Nanobody design against the PqqD chaperone

The target is the pyrroloquinoline quinone biosynthesis peptide chaperone PqqD from Alphaproteobacteria.

Target sequence: MTDSAVPRFATGMKFRFDTVRERWVVLGPERLFLPDETAVEVLKLVDGQRSLDDIADALAARFDAPRETIAVDVAAMLRDLAEKGAIRL

Starting nanobody, numbered sequentially rather than by an antibody scheme: QVQLQESGGGLVQAGGSLRLSCAASGYAVSRLAVGWYRQAPGKEREFVAAIKLLSVTDYADSVKGRFTISRDNAKNTVYLQMNSLKPEDTAVYYCAADDFLDPEDEYWGQGTQVTVSS

Computed backbone of the complex, before any changes:
Amino acid sequence: MTDSAVPRFATGMKFRFDTVRERWVVLGPERLFLPDETAVEVLKLVDGQRSLDDIADALAARFDAPRETIAVDVAAMLRDLAEKGAIRL
Amino acid sequence: QVQLQESGGGLVQAGGSLRLSCAASGYAVSRLAVGWYRQAPGKEREFVAAIKLLSVTDYADSVKGRFTISRDNAKNTVYLQMNSLKPEDTAVYYCAADDFLDPEDEYWGQGTQVTVSS
């Protein structure tokens, strides 16, 4: 599966380390997302330049799961965040 | 709302195998971190195994090498393959899930009994 969409955080959304919570967060005007350790690794690759394929390739070099499984998981996560207004695809 | 239904429990002889299923409805299992927990009578509930985003898995030391967790997105189901079962594996097994973007949304199944006879 190939996917040339290039995700980016929507205007007003910030992906940052929250020192009070001691975890990475996605923070916007009306919402807070608390991604787990693995979701954080996906979000670290959302830079407005890497396509979904590029993100899946980078994660496949680090994780033991099949590349196709990674691609499906990445696309599903980022589509959900796009539906929630945190990411643009 | 997410609903989880466990199945596949039963009685098995020591050394045998069982496969538990956790069927999710109301949400795609690919958007959940799914785990198995177990509770024997008179004991605290304990972690068994979990599968997260990117198929990252984790196992309790007591089951490593014997149990395998997996996910089938097409069937919206998570499995726990339990091999080389021992009497100490006897417990009610619970499937639990949370949204890996919002851990305050936690969901539990009703449990399935696993009994391992010697």

All structures and effects on binding described here come from computation, not experiment.

The first step is Leu54Thr in the binder's CDR2. Leu54 packs against the target's Thr38, Val42, Leu59, Phe63 and Ile70, and hydrogen-bonds through the backbone to Asp73. Compared with the starting baseline, the variant shows a large loss of predicted affinity. No reliable pose emerges, but threonine is probably too short and polar for this mostly hydrophobic pocket. Leu54 stays.

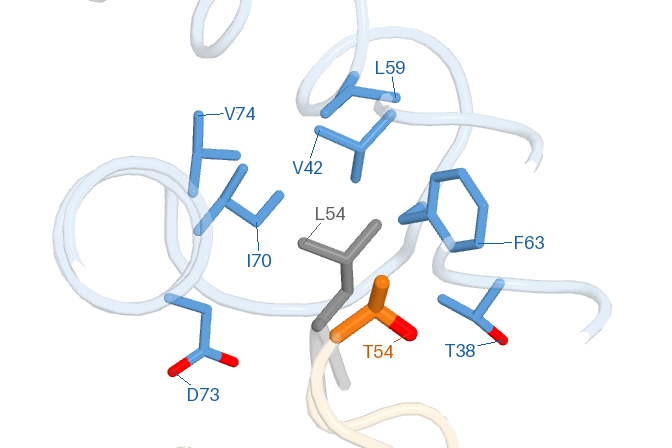
Leu54Thr overlaid on the baseline pose near the target's Val42, Leu59 and Phe63, with the old side chain gray, the new one orange and target residues blue. Throughout, dashed lines are the polar contacts of just the one model drawn; some don't hold up in repeat predictions, and the text doesn't count them.

Next, Leu53Arg in CDR2 comes with Leu101Ala in CDR3. Leu53 rests on the target's Thr38, Ala39 and Asp73, while Leu101 lies against Pro35 and Leu81 and shares a backbone hydrogen bond with Leu34. Applied to the baseline, the pair is predicted to disfavor binding and is dropped. The pose is uncertain, and lost hydrophobic packing at either position could be responsible.

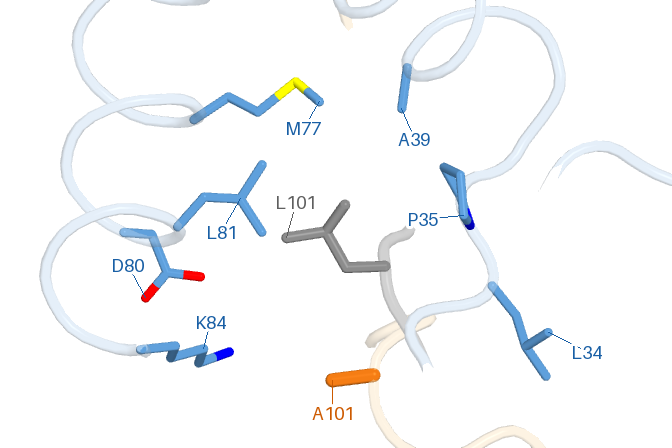
Leu101Ala overlaid on the baseline pose near the target's Leu34, Pro35 and Leu81.

Asp102Arg reverses the charge of a CDR3 residue that only grazes the target's Leu34. The replacement has an essentially neutral influence on computed binding and is not kept. Arginine makes the same marginal contact, so neither charge seems to find a partner.

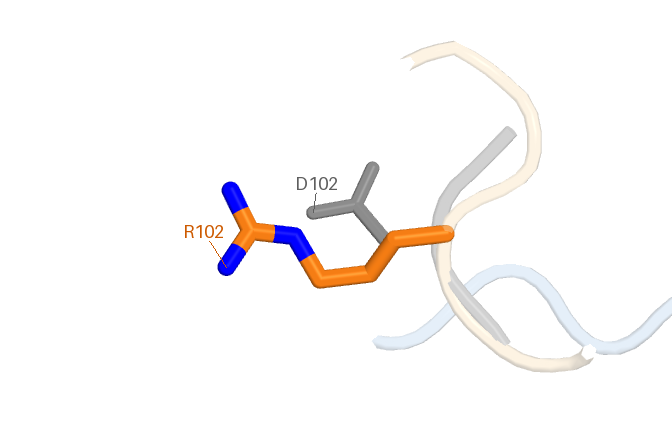
Asp102Arg, with no target residue close enough to draw.

Leu53Glu puts an acid in place of the leucine on the target's Thr38, Ala39 and Asp73. The model suggests that this greatly hinders recognition of the target. It cannot place the binder with confidence, though a carboxylate would plausibly be costly to bury and be repelled by Asp73. The baseline stands.

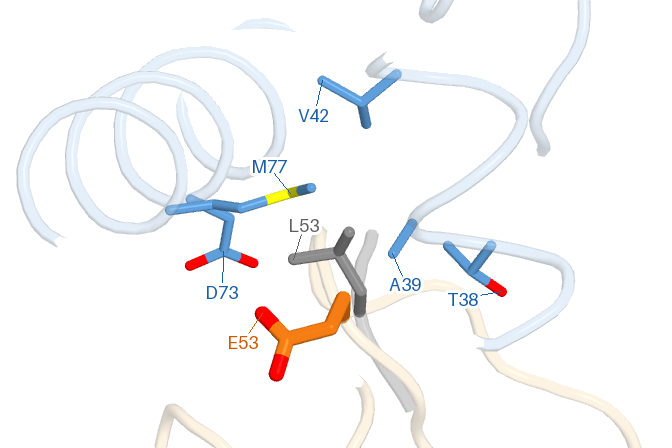
Leu53Glu near the target's Thr38, Ala39 and Asp73.

Arg31Ser in CDR1 is combined with Phe100Trp in CDR3. Arg31 packs on the target's Asp80 and forms salt bridges with Asp80 and Glu83; Phe100 contacts Asp36 and Met77, with a backbone hydrogen bond to Asp36. The resulting binder is expected to grip the target less firmly, and both replacements are discarded. With no trustworthy pose, the missing charge and the larger ring are both possible causes.

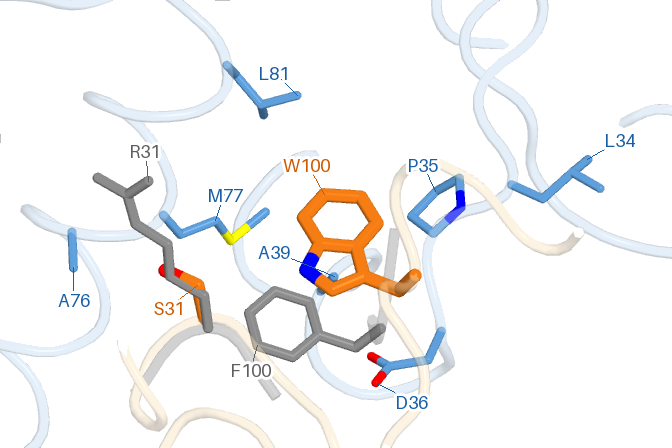
Phe100Trp and Arg31Ser, with target residues including Asp36, Ala76 and Met77.

Ser30Ile changes a CDR1 residue that barely reaches the target's Asp73 and Ala76. The predicted hold on the target becomes tighter. Isoleucine packs against Val72, Asp73 and Ala76, apparently covering helix surface that serine leaves exposed. Ile30 enters the baseline.

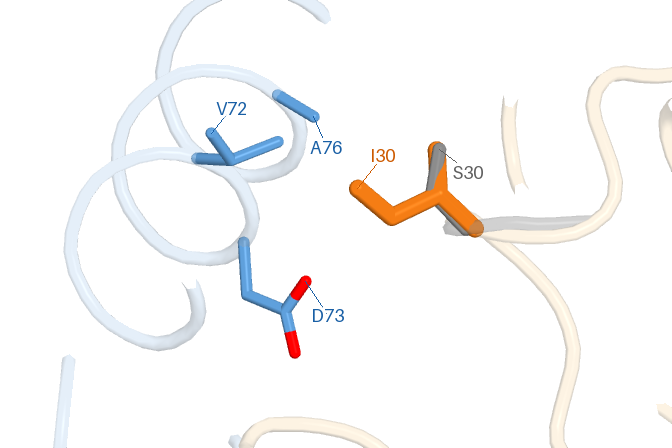
Ser30Ile beside the target's Val72, Asp73 and Ala76.

Val56Ile adds one carbon to a CDR2 residue lying against the target's Phe63. Relative to the baseline, this binder loses predicted affinity. Isoleucine still packs on Phe63, so the contacts leave the loss unexplained. Val56 is retained.

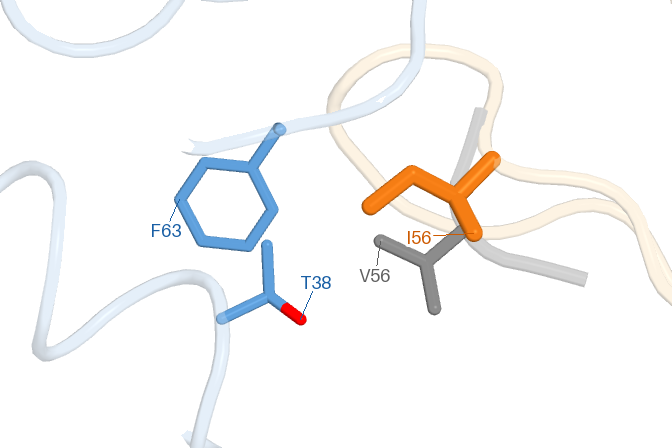
Val56Ile near the target's Thr38 and Phe63.

Arg31Gly removes the side chain that, in the current baseline, packs on and forms a salt bridge with the target's Asp80. The replacement disfavors binding in the model and is set aside. Glycine makes no lasting contact, and while the binder's Leu101 picks up the target's Phe33, Ile30 loses the target's Val72. The missing salt bridge is the likely cost, perhaps along with a more flexible loop.

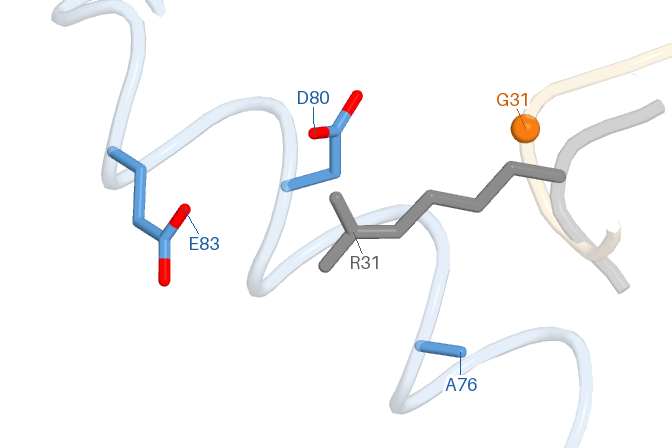
Arg31Gly near the target's Ala76, Asp80 and Glu83.

Leu53Phe introduces an aromatic ring where leucine now touches the target's Thr38, Ala39, Asp73 and Met77. This change within the binding region is predicted to disfavor binding strongly, so Leu53 remains. No dependable pose results. Phenylalanine is also hydrophobic, which suggests that the site is selective for size and shape.

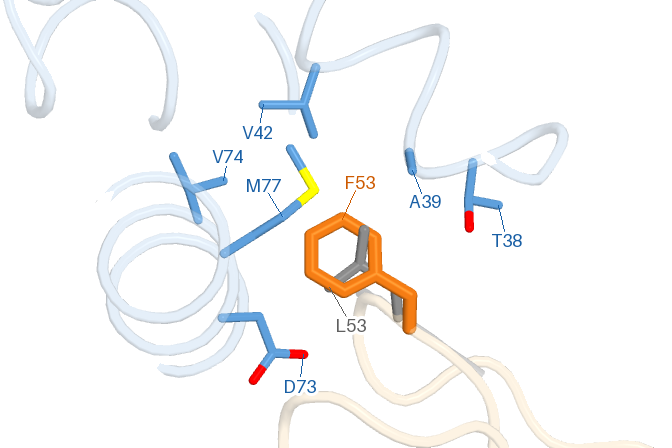
Leu53Phe among the target's Thr38, Ala39, Asp73 and Met77.

Leu54Phe and Ser55Asn alter neighboring CDR2 residues. Leu54 occupies the pocket around the target's Val42, Leu59 and Phe63, while Ser55 brushes Ala65, Thr69 and Asp73. The model suggests that the pair hinders recognition, and neither is adopted. Phe54 keeps the leucine's contacts and adds packing on the target's Asp73 and Val74; Asn55 skims only Thr69 and Asp73. Extra contacts need not mean a better fit: the ring may crowd the pocket, although the asparagine could equally be at fault.

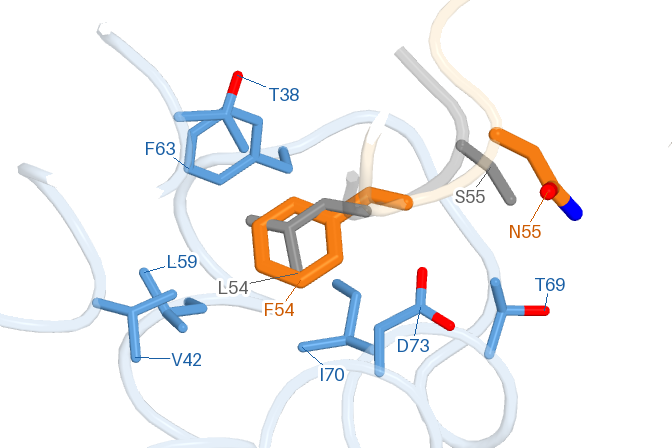
Leu54Phe and Ser55Asn, with target residues including Val42, Phe63, Thr69 and Asp73.

Phe100Ile replaces a residue whose only steady contact in this baseline is its backbone hydrogen bond with the target's Asp36. It yields a binder predicted to grip more firmly. Isoleucine preserves that bond and packs on Asp36 and Met77, so a compact, branched side chain seems to settle here more readily than the ring. Ile100 is carried forward.

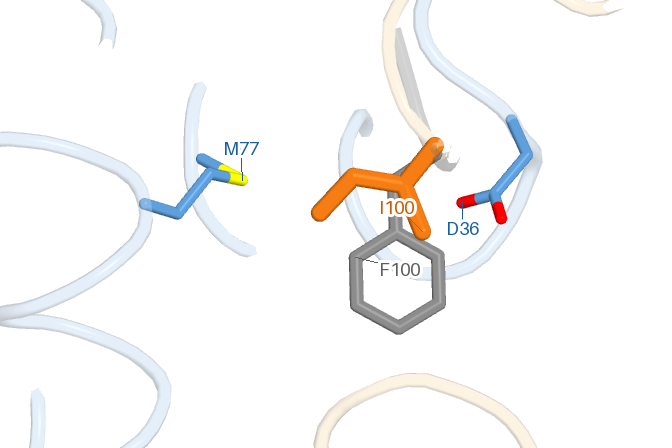
Phe100Ile beside the target's Asp36 and Met77.

Arg31Lys changes the basic side chain paired with the target's Asp80. The computed hold tightens, and Lys31 joins the baseline. Lysine makes the same packing contact and salt bridge, which fits a need for positive charge but does not explain its advantage over arginine.

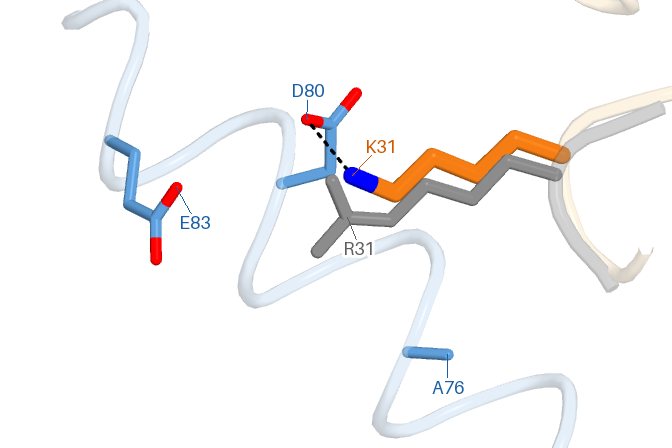
Arg31Lys near the target's Ala76, Asp80 and Glu83.

Val34Thr adds a hydroxyl at a CDR1 position with no steady target contact. Predicted affinity is about that of the baseline, which keeps valine. Threonine is similar in shape and also stays clear of the target.

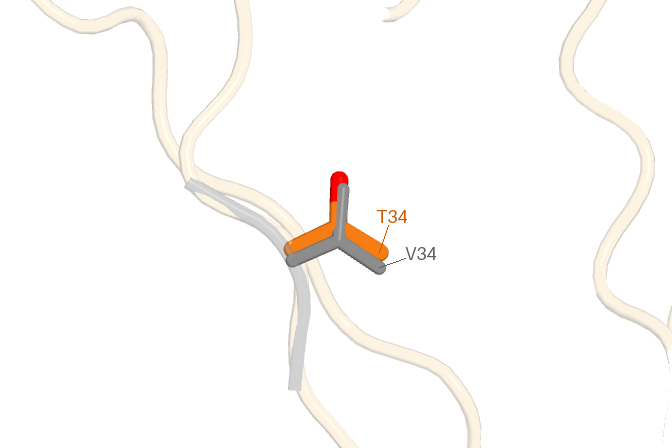
Val34Thr, with no target residue within drawing range.

Lys52Arg and Ser55Ala come together in CDR2. Lys52 lightly touches the target's Glu37 and Thr38, and Ser55 does the same with Ala65, Thr69 and Asp73. Applied to the baseline, the pair is predicted to favor binding, and both are kept. Arg52 grazes the target's Asp36 and Thr38, while Ala55 has the same faint contacts as serine. These contacts do not account for the gain, and neither replacement can be credited alone.

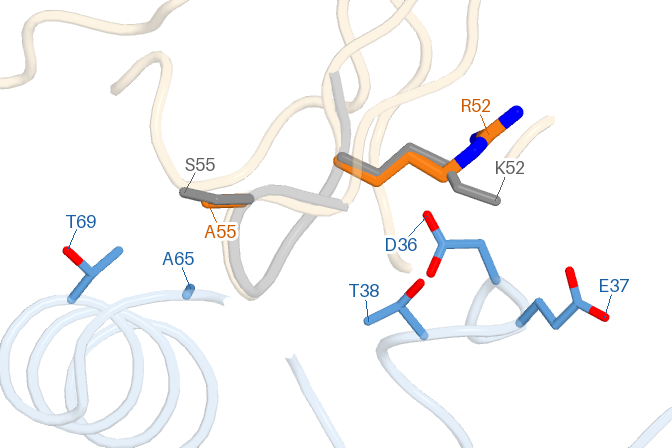
Lys52Arg and Ser55Ala near the target's Asp36, Glu37, Thr38, Ala65 and Thr69.

Ile30Trp enlarges the residue resting on the target's Val72, Asp73 and Ala76. Its influence on modelled binding is roughly neutral, so Ile30 stays. Tryptophan packs instead on Ala76, Met77 and Asp80. Meanwhile the binder's Lys31 stops packing on the target's Asp80 and sits near its like-charged Lys84, and Ile100 loses the target's Met77. The gains and losses probably cancel.

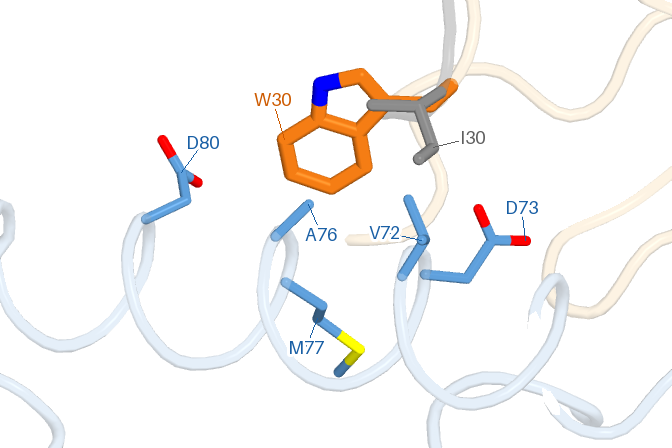
Ile30Trp beside the target's Val72, Asp73, Ala76, Met77 and Asp80.

Asp98Glu lengthens an acidic CDR3 residue that makes no consistent contact with the target. The model suggests that recognition is largely unaffected, and the baseline is unchanged. Glutamate finds no partner either, which likely explains the indifference.

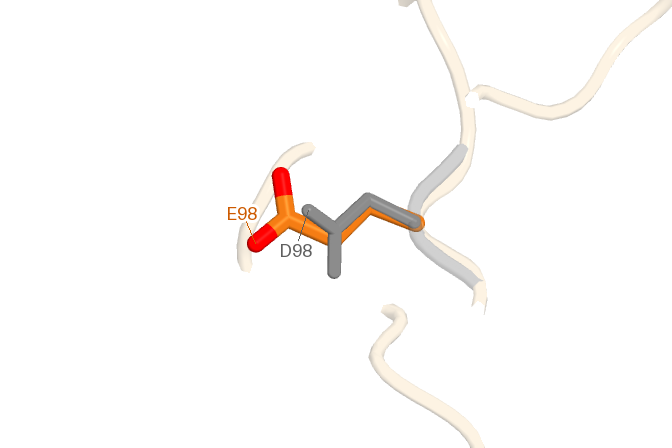
Asp98Glu, with no target residue near enough to show.

Leu53Lys places a positive charge where leucine contacts the target's Thr38, Ala39, Asp73 and Met77. The variant is expected to grip far less firmly and is rejected. Lysine packs on Asp73 and forms a salt bridge with it, but gives up the other contacts. The binder's Val56 gains the target's Thr38 as Leu54 loses it, and Ile30 comes off the target's Asp73. A salt bridge apparently cannot make up for the leucine's fit.

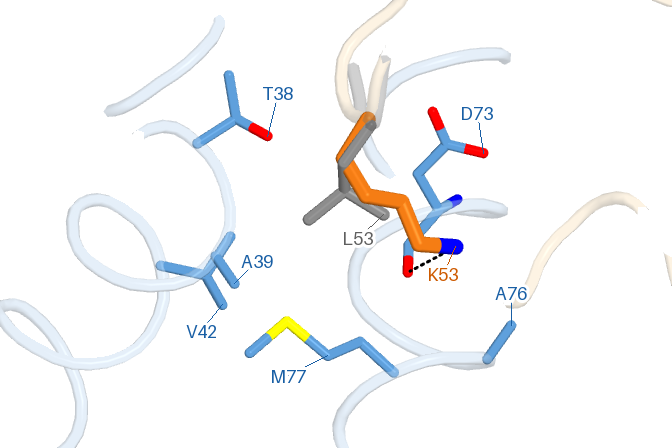
Leu53Lys near the target's Thr38, Ala39, Asp73 and Met77.

Val34Thr is tried again on the updated baseline, where valine still has no steady target contact. The predicted hold is neither appreciably tighter nor looser. Threonine again sits outside the interface and is not kept.

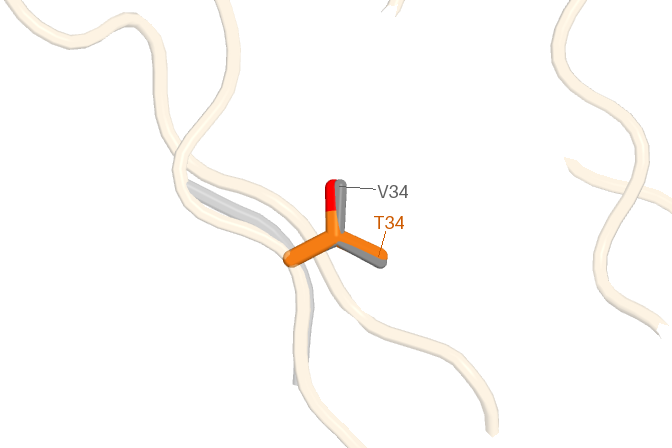
The repeated Val34Thr, with no target residue close enough to draw.

The best design carries Ser30Ile, Arg31Lys, Lys52Arg, Ser55Ala and Phe100Ile. It is predicted to bind far better than the starting nanobody, with a confidently modelled interface.

Final sequence: QVQLQESGGGLVQAGGSLRLSCAASGYAVIKLAVGWYRQAPGKEREFVAAIRLLAVTDYADSVKGRFTISRDNAKNTVYLQMNSLKPEDTAVYYCAADDILDPEDEYWGQGTQVTVSS

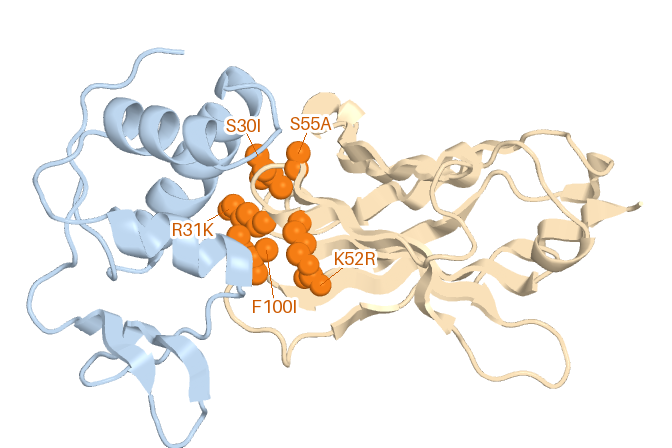
The final complex, with the target pale blue, the binder pale orange and side chains that differ from the start as orange spheres.

Against this target, the predictions favor medium-sized aliphatic side chains at the center of the interface. The binder's Leu53 covers the target's Thr38, Ala39, Asp73 and Met77, and Leu54 fills the pocket lined by Val42, Leu59, Phe63 and Ile70. Valine suits binder position 56, against the target's Phe63. Isoleucine suits position 30, on the helix bearing the target's Val72 and Ala76, and position 100, on its Met77. The binder's Ile100 and Leu101 also make backbone hydrogen bonds to the target's Asp36 and Leu34, with Leu101 and Pro103 adding packing along that loop.

Positive charge is favored at binder position 31, preferably as lysine facing the target's Asp80. Framework Arg71 pairs with the target's Asp73, though it is never varied, and the binder's Arg52 and Ala55 are supported only as a pair. The predictions argue against charged or aromatic residues at 53, a small polar residue at 54, isoleucine at 56 and loss of the basic side chain at 31. The replacements tried at 34, 98 and 102 make little predicted difference.